Student: The target is a phosphotyrosine protein phosphatase I domain-containing protein: MNVLFVCSRNQWRSPTAEQVFRRYSTLAVRSAGTSRNARKSVSHDLLQWADVICVMEHKHKNRLMAEYRRIIENKPLYVLDIPDDYRYMDPALVQLLEELVPEKLGITG

The starting antibody Fv, numbered sequentially along each chain, is: VH: QVQLVQSGAEVKKPGASVKVSCKASGYTFTRAFMHWVRQAPGQGLEWMGYIFPRSGITKYNEKFRGKATMTSDTSASTAYMELSSLRSDDTAVYYCARQTSFIVGMDYWGQGTTVTVSS VL: DIVMTQSPSTLSASVGDRVTITCKASQDVDNRLAWYQQKPGKAPKLLISDATSLQSGVPSRFSGSGSGTEFTLTISSLQPDDFATYFCQQSGDETYTFGQGTKLEIK

Predicted starting complex, target first:
Amino acid sequence: MNVLFVCSRNQWRSPTAEQVFRRYSTLAVRSAGTSRNARKSVSHDLLQWADVICVMEHKHKNRLMAEYRRIIENKPLYVLDIPDDYRYMDPALVQLLEELVPEKLGITG
Amino acid sequence: QVQLVQSGAEVKKPGASVKVSCKASGYTFTRAFMHWVRQAPGQGLEWMGYIFPRSGITKYNEKFRGKATMTSDTSASTAYMELSSLRSDDTAVYYCARQTSFIVGMDYWGQGTTVTVSS
Amino acid sequence: DIVMTQSPSTLSASVGDRVTITCKASQDVDNRLAWYQQKPGKAPKLLISDATSLQSGVPSRFSGSGSGTEFTLTISSLQPDDFATYFCQQSGDETYTFGQGTKLEIK
Repeated sequence: MNVLFVCSRNQWRSPTAEQVFRRYSTLAVRSAGTSRNARKSVSHDLLQWADVICVMEHKHKNRLMAEYRRIIENKPLYVLDIPDDYRYMDPALVQLLEELVPEKLGITG
Repeated sequence: QVQLVQSGAEVKKPGASVKVSCKASGYTFTRAFMHWVRQAPGQGLEWMGYIFPRSGITKYNEKFRGKATMTSDTSASTAYMELSSLRSDDTAVYYCARQTSFIVGMDYWGQGTTVTVSS
Repeated sequence: DIVMTQSPSTLSASVGDRVTITCKASQDVDNRLAWYQQKPGKAPKLLISDATSLQSGVPSRFSGSGSGTEFTLTISSLQPDDFATYFCQQSGDETYTFGQGTKLEIK
């Protein structure tokens, strides 16, 4: 199952999610940002690749819908409600992602 | 005890369709992936695709796209695989197999369903 | 697609022998490789997950090794129950490719 994690700049939250969920044997994971200045920006190809999209905040959903509606309107999309308060691989962020993402996706070990 | 019980053997004519069922028990059906794997007589294992029952997300081996259709009924804890436009080279044993999210590999398998396609 | 190549295709051995079966991936699959045993008329049985992790109820004479593109299944002292066909299977890219199989026969 192809999962795309999205935040604004692809610096901290979405790359942390990509790293944490790389260990799941049934997931292929990537991350991107909605900003044009992001480390890796969202693209048509990334959104087409995704089976499921996890965004950190509602503003990320709104930006994707504004620019890519036709691609994503029929894909499962979850808002994790994780604020921009964390650096890359912050233990608190890792724990929060491990609680929220499996629940949203309906996966357990 | 995790158990996957498949529907019985089928004999079909070319051009027909077949729908194989796989009833799961002993685990939460919506929390694991269900794969379909085929084995032609005297041949190896060939992955056909999977379904994730919670979301209905499917992924197919490109060889079977348009040929196989994978569905599930979560209220019955049952996965289905339908083959259309059967040919004699569709004669095989068809397995369902479970994969949990954390394990590389399919840890529980159904007993197999033999589908025979002959004139 | 990732191609999985097993060697040998057939292996003849005696009880008590140490045997090895090799699986090569056409691309890096990290540790996303499984080994299965299949006896005639039976469903495959998972032996090894994540390249090296022995499944519950599988005898300790079975072991897996490798990562990336090259993987080995080893049986340290072959028993009569071990004569079967063995398959590797990768899941590194959301395709689930099996090797062609290795038939382990009594010598």

All structures and binding outcomes here are computed, not measured.

With H: and L: marking the antibody's heavy and light chains, and target residues unprefixed, take L:Asp93 in CDR-L3, which has no stable target contact. Is binding predicted to be better with L:Asp93Gly?

Tutor: Yes, better. Glycine makes no lasting contact either, but H:Ser101 gains packing against Thr26 and Ile107. A more flexible loop may help its neighbours settle. This variant becomes the template for further swaps.

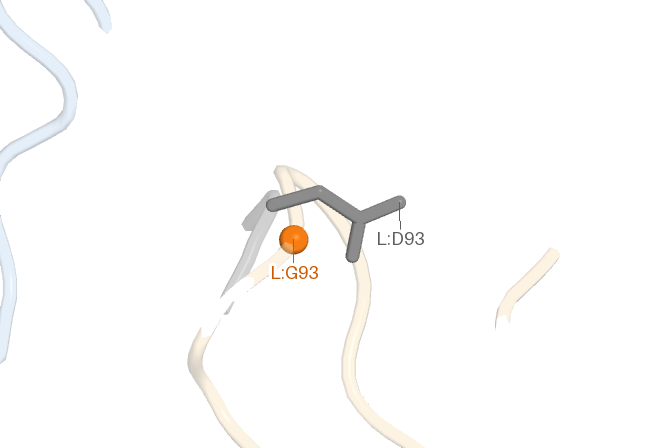
L:Asp93Gly, with old side chains gray and new ones orange; target residues, otherwise blue, are too distant to appear. In every panel, a dashed line is a polar contact in that particular model; the text follows the consensus of the predictions, so the two can differ.

Student: H:Ala32 in CDR-H1 has no consistent target partner. Does the H:Ala32Asp variant lose predicted affinity?

Tutor: No, it gains predicted affinity, and the swap joins the template. The aspartate grazes Thr108, while H:Arg31 loses its packing there. A carboxylate may suit the threonine hydroxyl better than a methyl does.

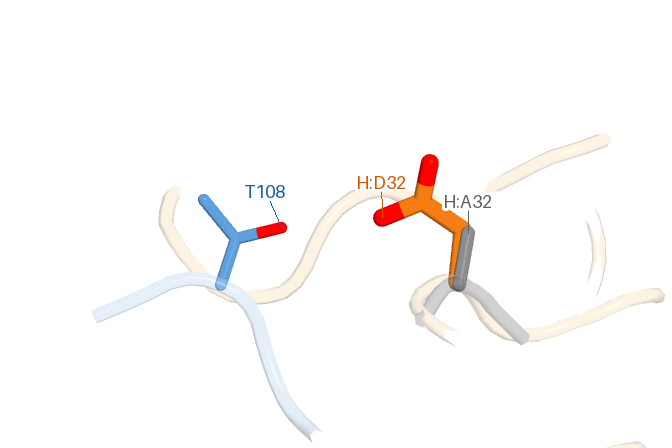
H:Ala32Asp beside target Thr108.

Student: H:Ile57 in CDR-H2 rests against Met1 and Asp51. Would H:Ile57Met be expected to raise or lower binding?

Tutor: Lower it, most likely, and by a lot. Methionine meets the same residues, but H:Arg54 loses its hydrogen bond to the Leu105 backbone and L:Glu94 its salt bridge to Arg30. The stiffer, branched isoleucine may steady the interface.

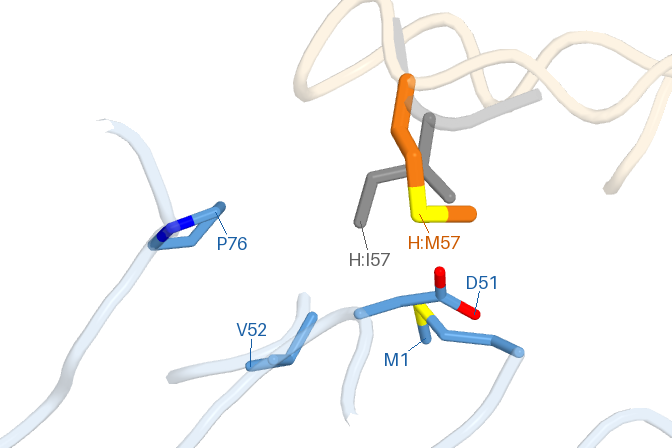
H:Ile57Met with target Met1, Asp51, Val52 and Pro76.

Student: H:Arg31 in CDR-H1 brushes Gly106, Ile107 and Thr108. Assess whether H:Arg31Tyr damages binding.

Tutor: It does; predicted binding suffers badly. Tyrosine lies against Thr108 and H:Phe52 reaches Gly106, but H:Arg54 lets go of Leu105 and H:Ile57 of Asp51. Accommodating the ring perhaps displaces CDR-H2.

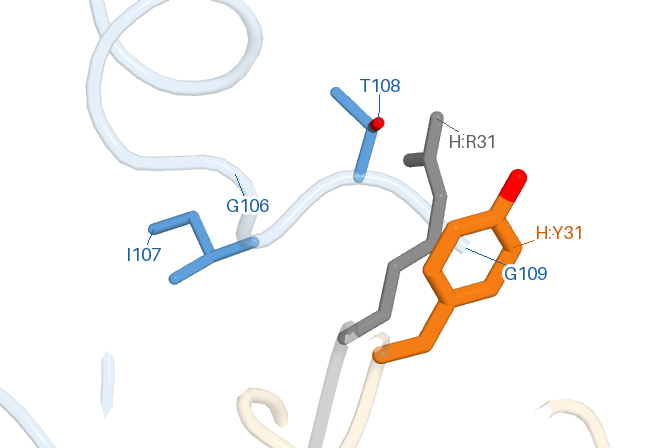
H:Arg31Tyr with target Gly106 through Gly109.

Student: H:Gln99 in CDR-H3 sits against Thr26. Does the antibody bind better with H:Gln99Ser?

Tutor: No, it is predicted to bind far worse. The modelled complex is too uncertain for contacts to be read. Serine may simply be too short to support Thr26.

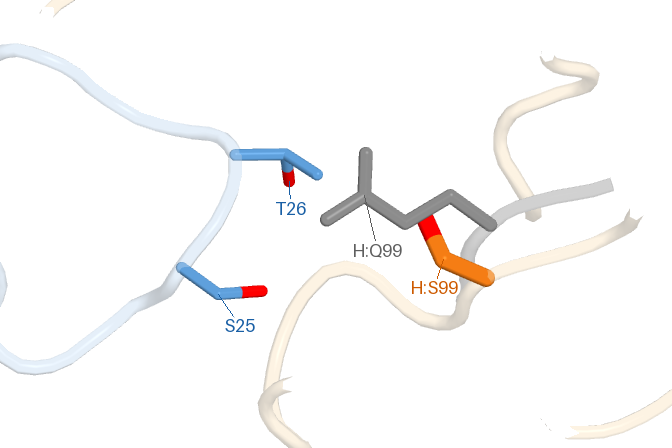
H:Gln99Ser with target Ser25 and Thr26.

Student: H:Thr30 in CDR-H1 just reaches Gly106. Does the H:Thr30Gly variant lose affinity?

Tutor: Yes, computed affinity drops. Glycine still skims Gly106, but H:Arg54 loses both its hydrogen bond and its packing with Leu105. Threonine may help brace the neighbouring loop.

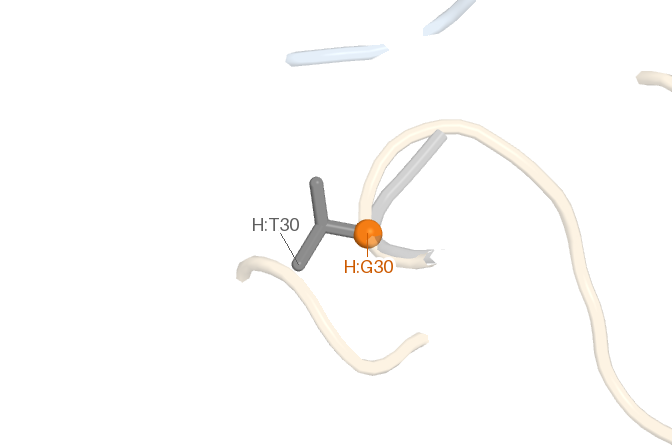
H:Thr30Gly, with no target residue near enough to draw.

Student: H:Ser101 in CDR-H3 touches Tyr24 and Ile107, bonds to Ser25 through its main chain, and hydrogen-bonds to the Thr108 backbone. Should we expect H:Ser101Asp to raise or lower binding?

Tutor: Lower it sharply, most likely. Aspartate adds packing against Thr26 and Thr108 and a further hydrogen bond to Thr108, while giving up part of the bonding to Ser25. Burying a charge probably costs more than those contacts repay.

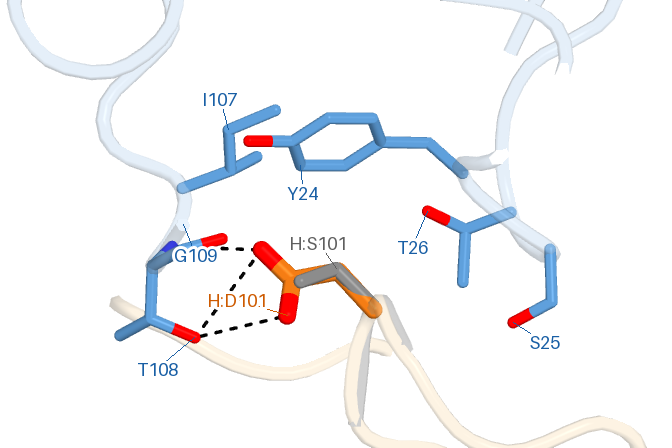
H:Ser101Asp amid target Tyr24 through Thr26 and Ile107 through Gly109.

Student: H:Tyr50 in CDR-H2 hydrogen-bonds to the Met1 backbone. Assess whether H:Tyr50Leu harms binding.

Tutor: It does; modelled binding suffers greatly. Leucine finds no lasting contact, and the H:Arg54 bond to Leu105 also goes. The position seems to need tyrosine's reach and hydroxyl.

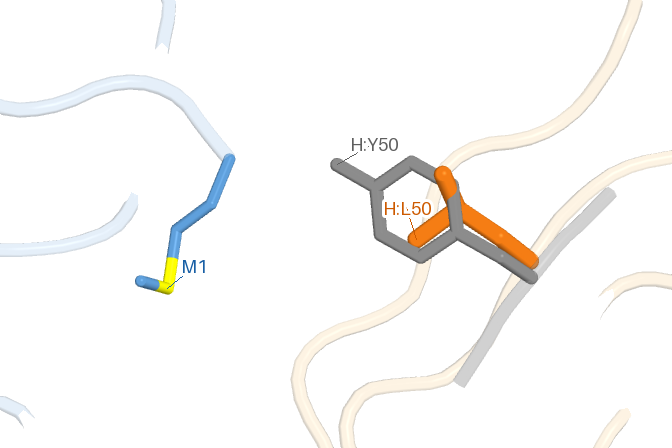
H:Tyr50Leu beside target Met1.

Student: H:Ser55 in CDR-H2 makes no regular contact with the target. Is binding better with H:Ser55Leu?

Tutor: Yes, better in the prediction, so the template takes this swap. Leucine lightly touches Met1, Val52, Pro76, Tyr78 and Leu105, and the H:Ser101 main chain gains hydrogen bonds to Thr26. Leucine plausibly covers a hydrophobic patch that small, polar serine leaves open.

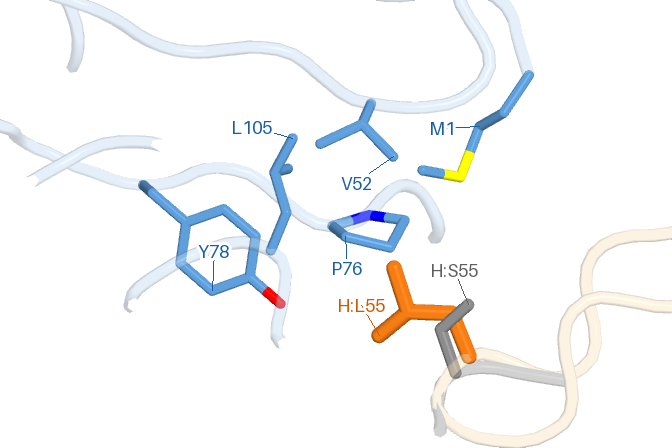
H:Ser55Leu with target Met1, Val52, Pro76, Tyr78 and Leu105.

Student: L:Tyr96 in CDR-L3 grazes Ser25 and Thr26. Does the L:Tyr96Asn variant lose affinity?

Tutor: No, predicted affinity is preserved. Asparagine has no stable contact, but L:Gly93 gains backbone hydrogen bonds with Met1 and Ser25, and L:Glu94 meets Asn2. Meanwhile H:Ser101 loses a bond to Ser25, and L:Glu94 its salt bridge to Arg30. These changes may cancel out, and the template keeps tyrosine.

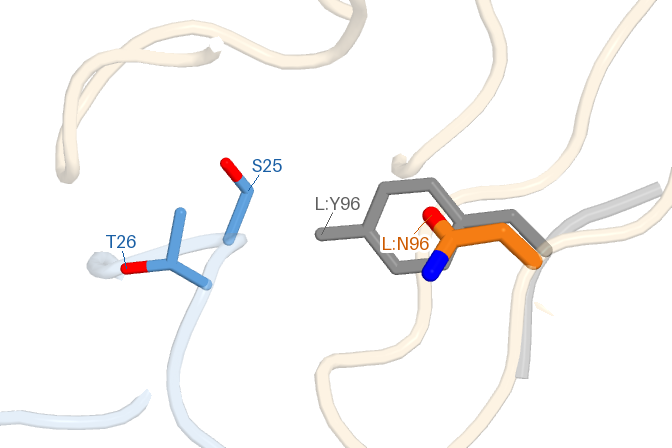
L:Tyr96Asn with target Ser25 and Thr26.

Student: With H:Leu55 now nearby, H:Ile57 still leans on Met1 and Asp51. Relative to this template, would H:Ile57Met be expected to raise or lower binding?

Tutor: Lower it, most likely. Methionine keeps the same partners, so the contacts don't explain the loss, though a preference for isoleucine's shape would fit both backgrounds.

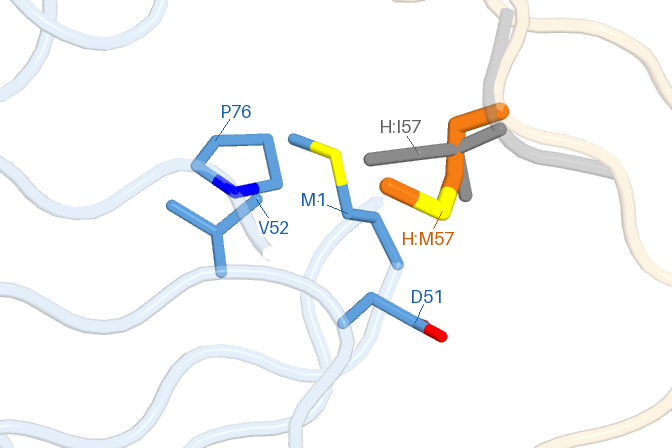
H:Ile57Met near target Met1, Asp51, Val52 and Pro76.

Student: L:Asp30 in CDR-L1 lacks any persistent target contact. Assess whether L:Asp30Ser damages binding.

Tutor: It doesn't; predicted binding is stable. Serine is similarly unengaged, which may explain the tolerance, although L:Arg32 loses its hydrogen bond to the Tyr24 backbone. The template is unchanged.

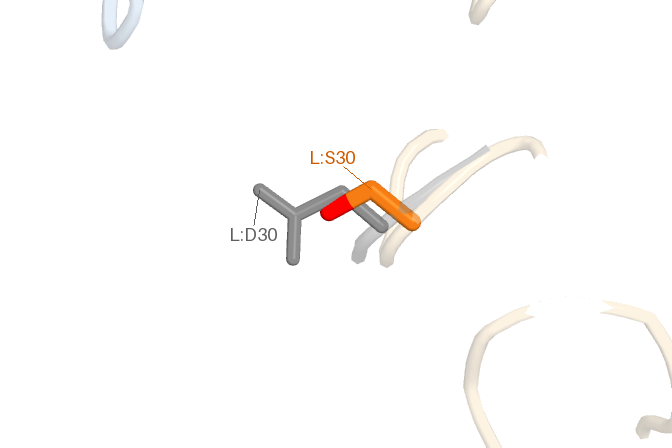
L:Asp30Ser, with no target residue near enough to draw.

Student: In the current template, H:Arg31 lies along Gly106 and Ile107 and hydrogen-bonds to the backbones of Ile107 and Thr108. Does the antibody bind better with H:Arg31Asp?

Tutor: No, the prediction is worse. Aspartate only skims that stretch, and hydrogen bonds disappear from H:Asp32 and H:Ser101 to Thr108 and from H:Arg54 to Leu105. Together with the tyrosine variant, this suggests that a long, flexible, positive side chain suits the target's backbone carbonyls here.

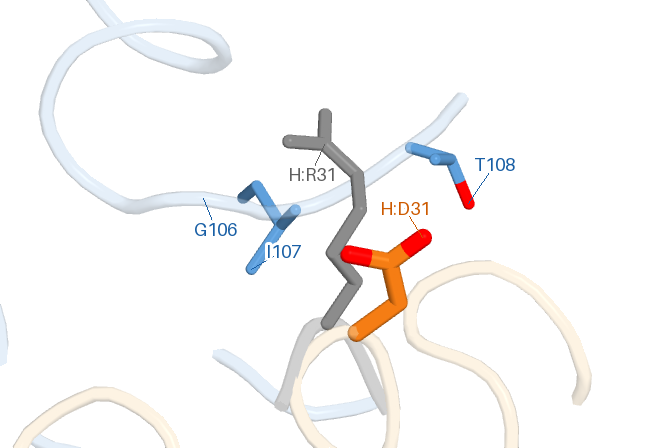
H:Arg31Asp with target Gly106, Ile107 and Thr108.

Student: H:Phe33 in CDR-H1 presses against Met1 and Thr26. Does the H:Phe33Tyr variant lose affinity?

Tutor: Yes, a large loss is predicted. Tyrosine hydrogen-bonds to both residues' backbones but keeps its packing only with Thr26. H:Gln99 and H:Ser101 lose bonds to Ser25, as does H:Asp32 to Thr108. Making room for the hydroxyl may disturb a snug fit.

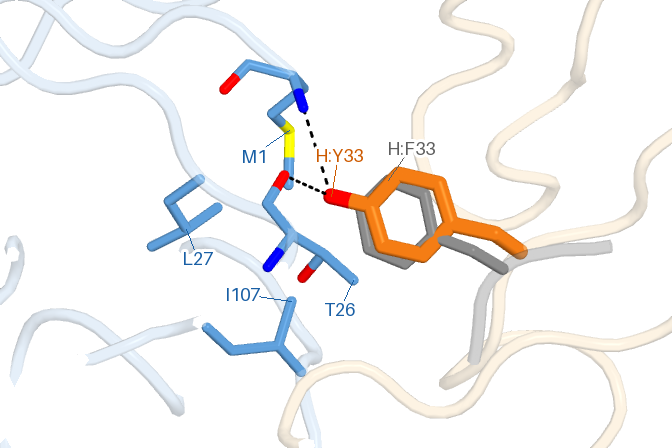
H:Phe33Tyr with target Met1, Thr26, Leu27 and Ile107.

Student: H:Thr100 in CDR-H3 has glancing contact with Ser25, Thr26 and Thr108. Would you expect H:Thr100His to raise or lower binding?

Tutor: Lower it, most likely. Histidine settles against Thr108, H:Ser101 loses its bond to that residue's backbone, and H:Phe102 trades Thr108 for Arg23. The bulkier ring seems to push its neighbours aside.

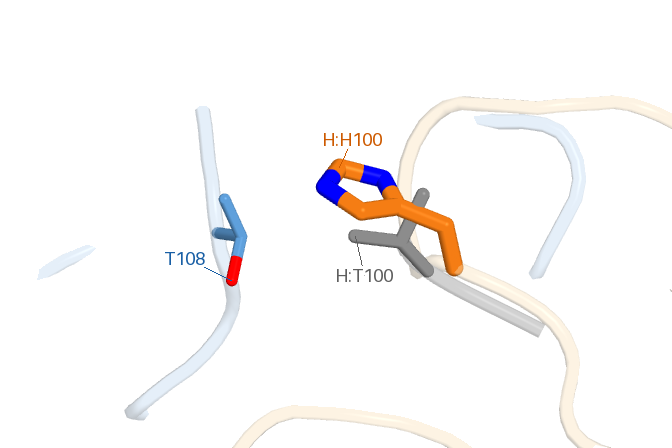
H:Thr100His beside target Thr108.

Student: Which variant is best overall?

Tutor: L:Asp93Gly + H:Ala32Asp + H:Ser55Leu, which is predicted to bind far better than the start and has a confidently modelled interface. Its sequence is: VH: QVQLVQSGAEVKKPGASVKVSCKASGYTFTRDFMHWVRQAPGQGLEWMGYIFPRLGITKYNEKFRGKATMTSDTSASTAYMELSSLRSDDTAVYYCARQTSFIVGMDYWGQGTTVTVSS VL: DIVMTQSPSTLSASVGDRVTITCKASQDVDNRLAWYQQKPGKAPKLLISDATSLQSGVPSRFSGSGSGTEFTLTISSLQPDDFATYFCQQSGGETYTFGQGTKLEIK

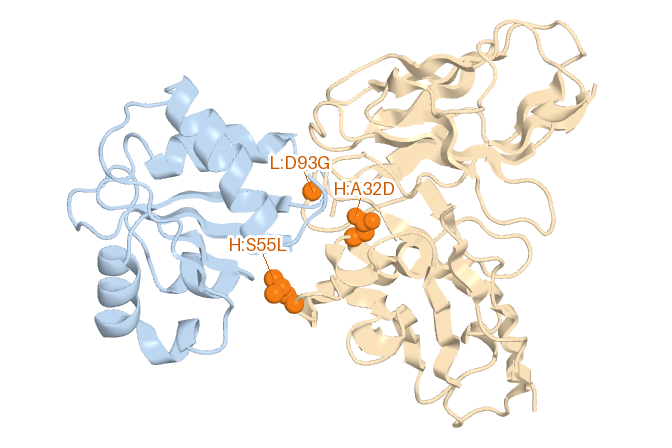
The whole final complex, with the target pale blue, the binder pale orange and side chains that differ from the start as orange spheres.

Student: What does this target want from a binder?

Tutor: The predictions favor gripping Met1, the Ser25 and Thr26 loop, and Leu105 through Thr108, with hydrogen bonds largely to their backbone. Around Met1 they favor aromatic or branched hydrophobic side chains: H:Phe33, H:Tyr50 with its hydroxyl, H:Leu55 and H:Ile57. The loop suits the long, polar H:Gln99 and the small, neutral H:Ser101, while Ile107 and Thr108 suit positive H:Arg31 beside acidic H:Asp32. Away from direct contact, glycine is preferred to aspartate at L:93.

Other modelled contacts come from positions never varied: H:Phe52 and H:Phe102 supply aromatic packing, H:Arg54 and L:Arg32 bond to target backbone, and H:Lys59 and L:Glu94 form salt bridges with Asp51 and Arg30, respectively.

The predictions argue against shortening H:Tyr50 or H:Gln99, loosening H:Thr30 or H:Ile57, enlarging H:Phe33 or H:Thr100, replacing H:Arg31 with a ring or an acid, and putting a negative charge at H:101, even when the swap brings new hydrogen bonds.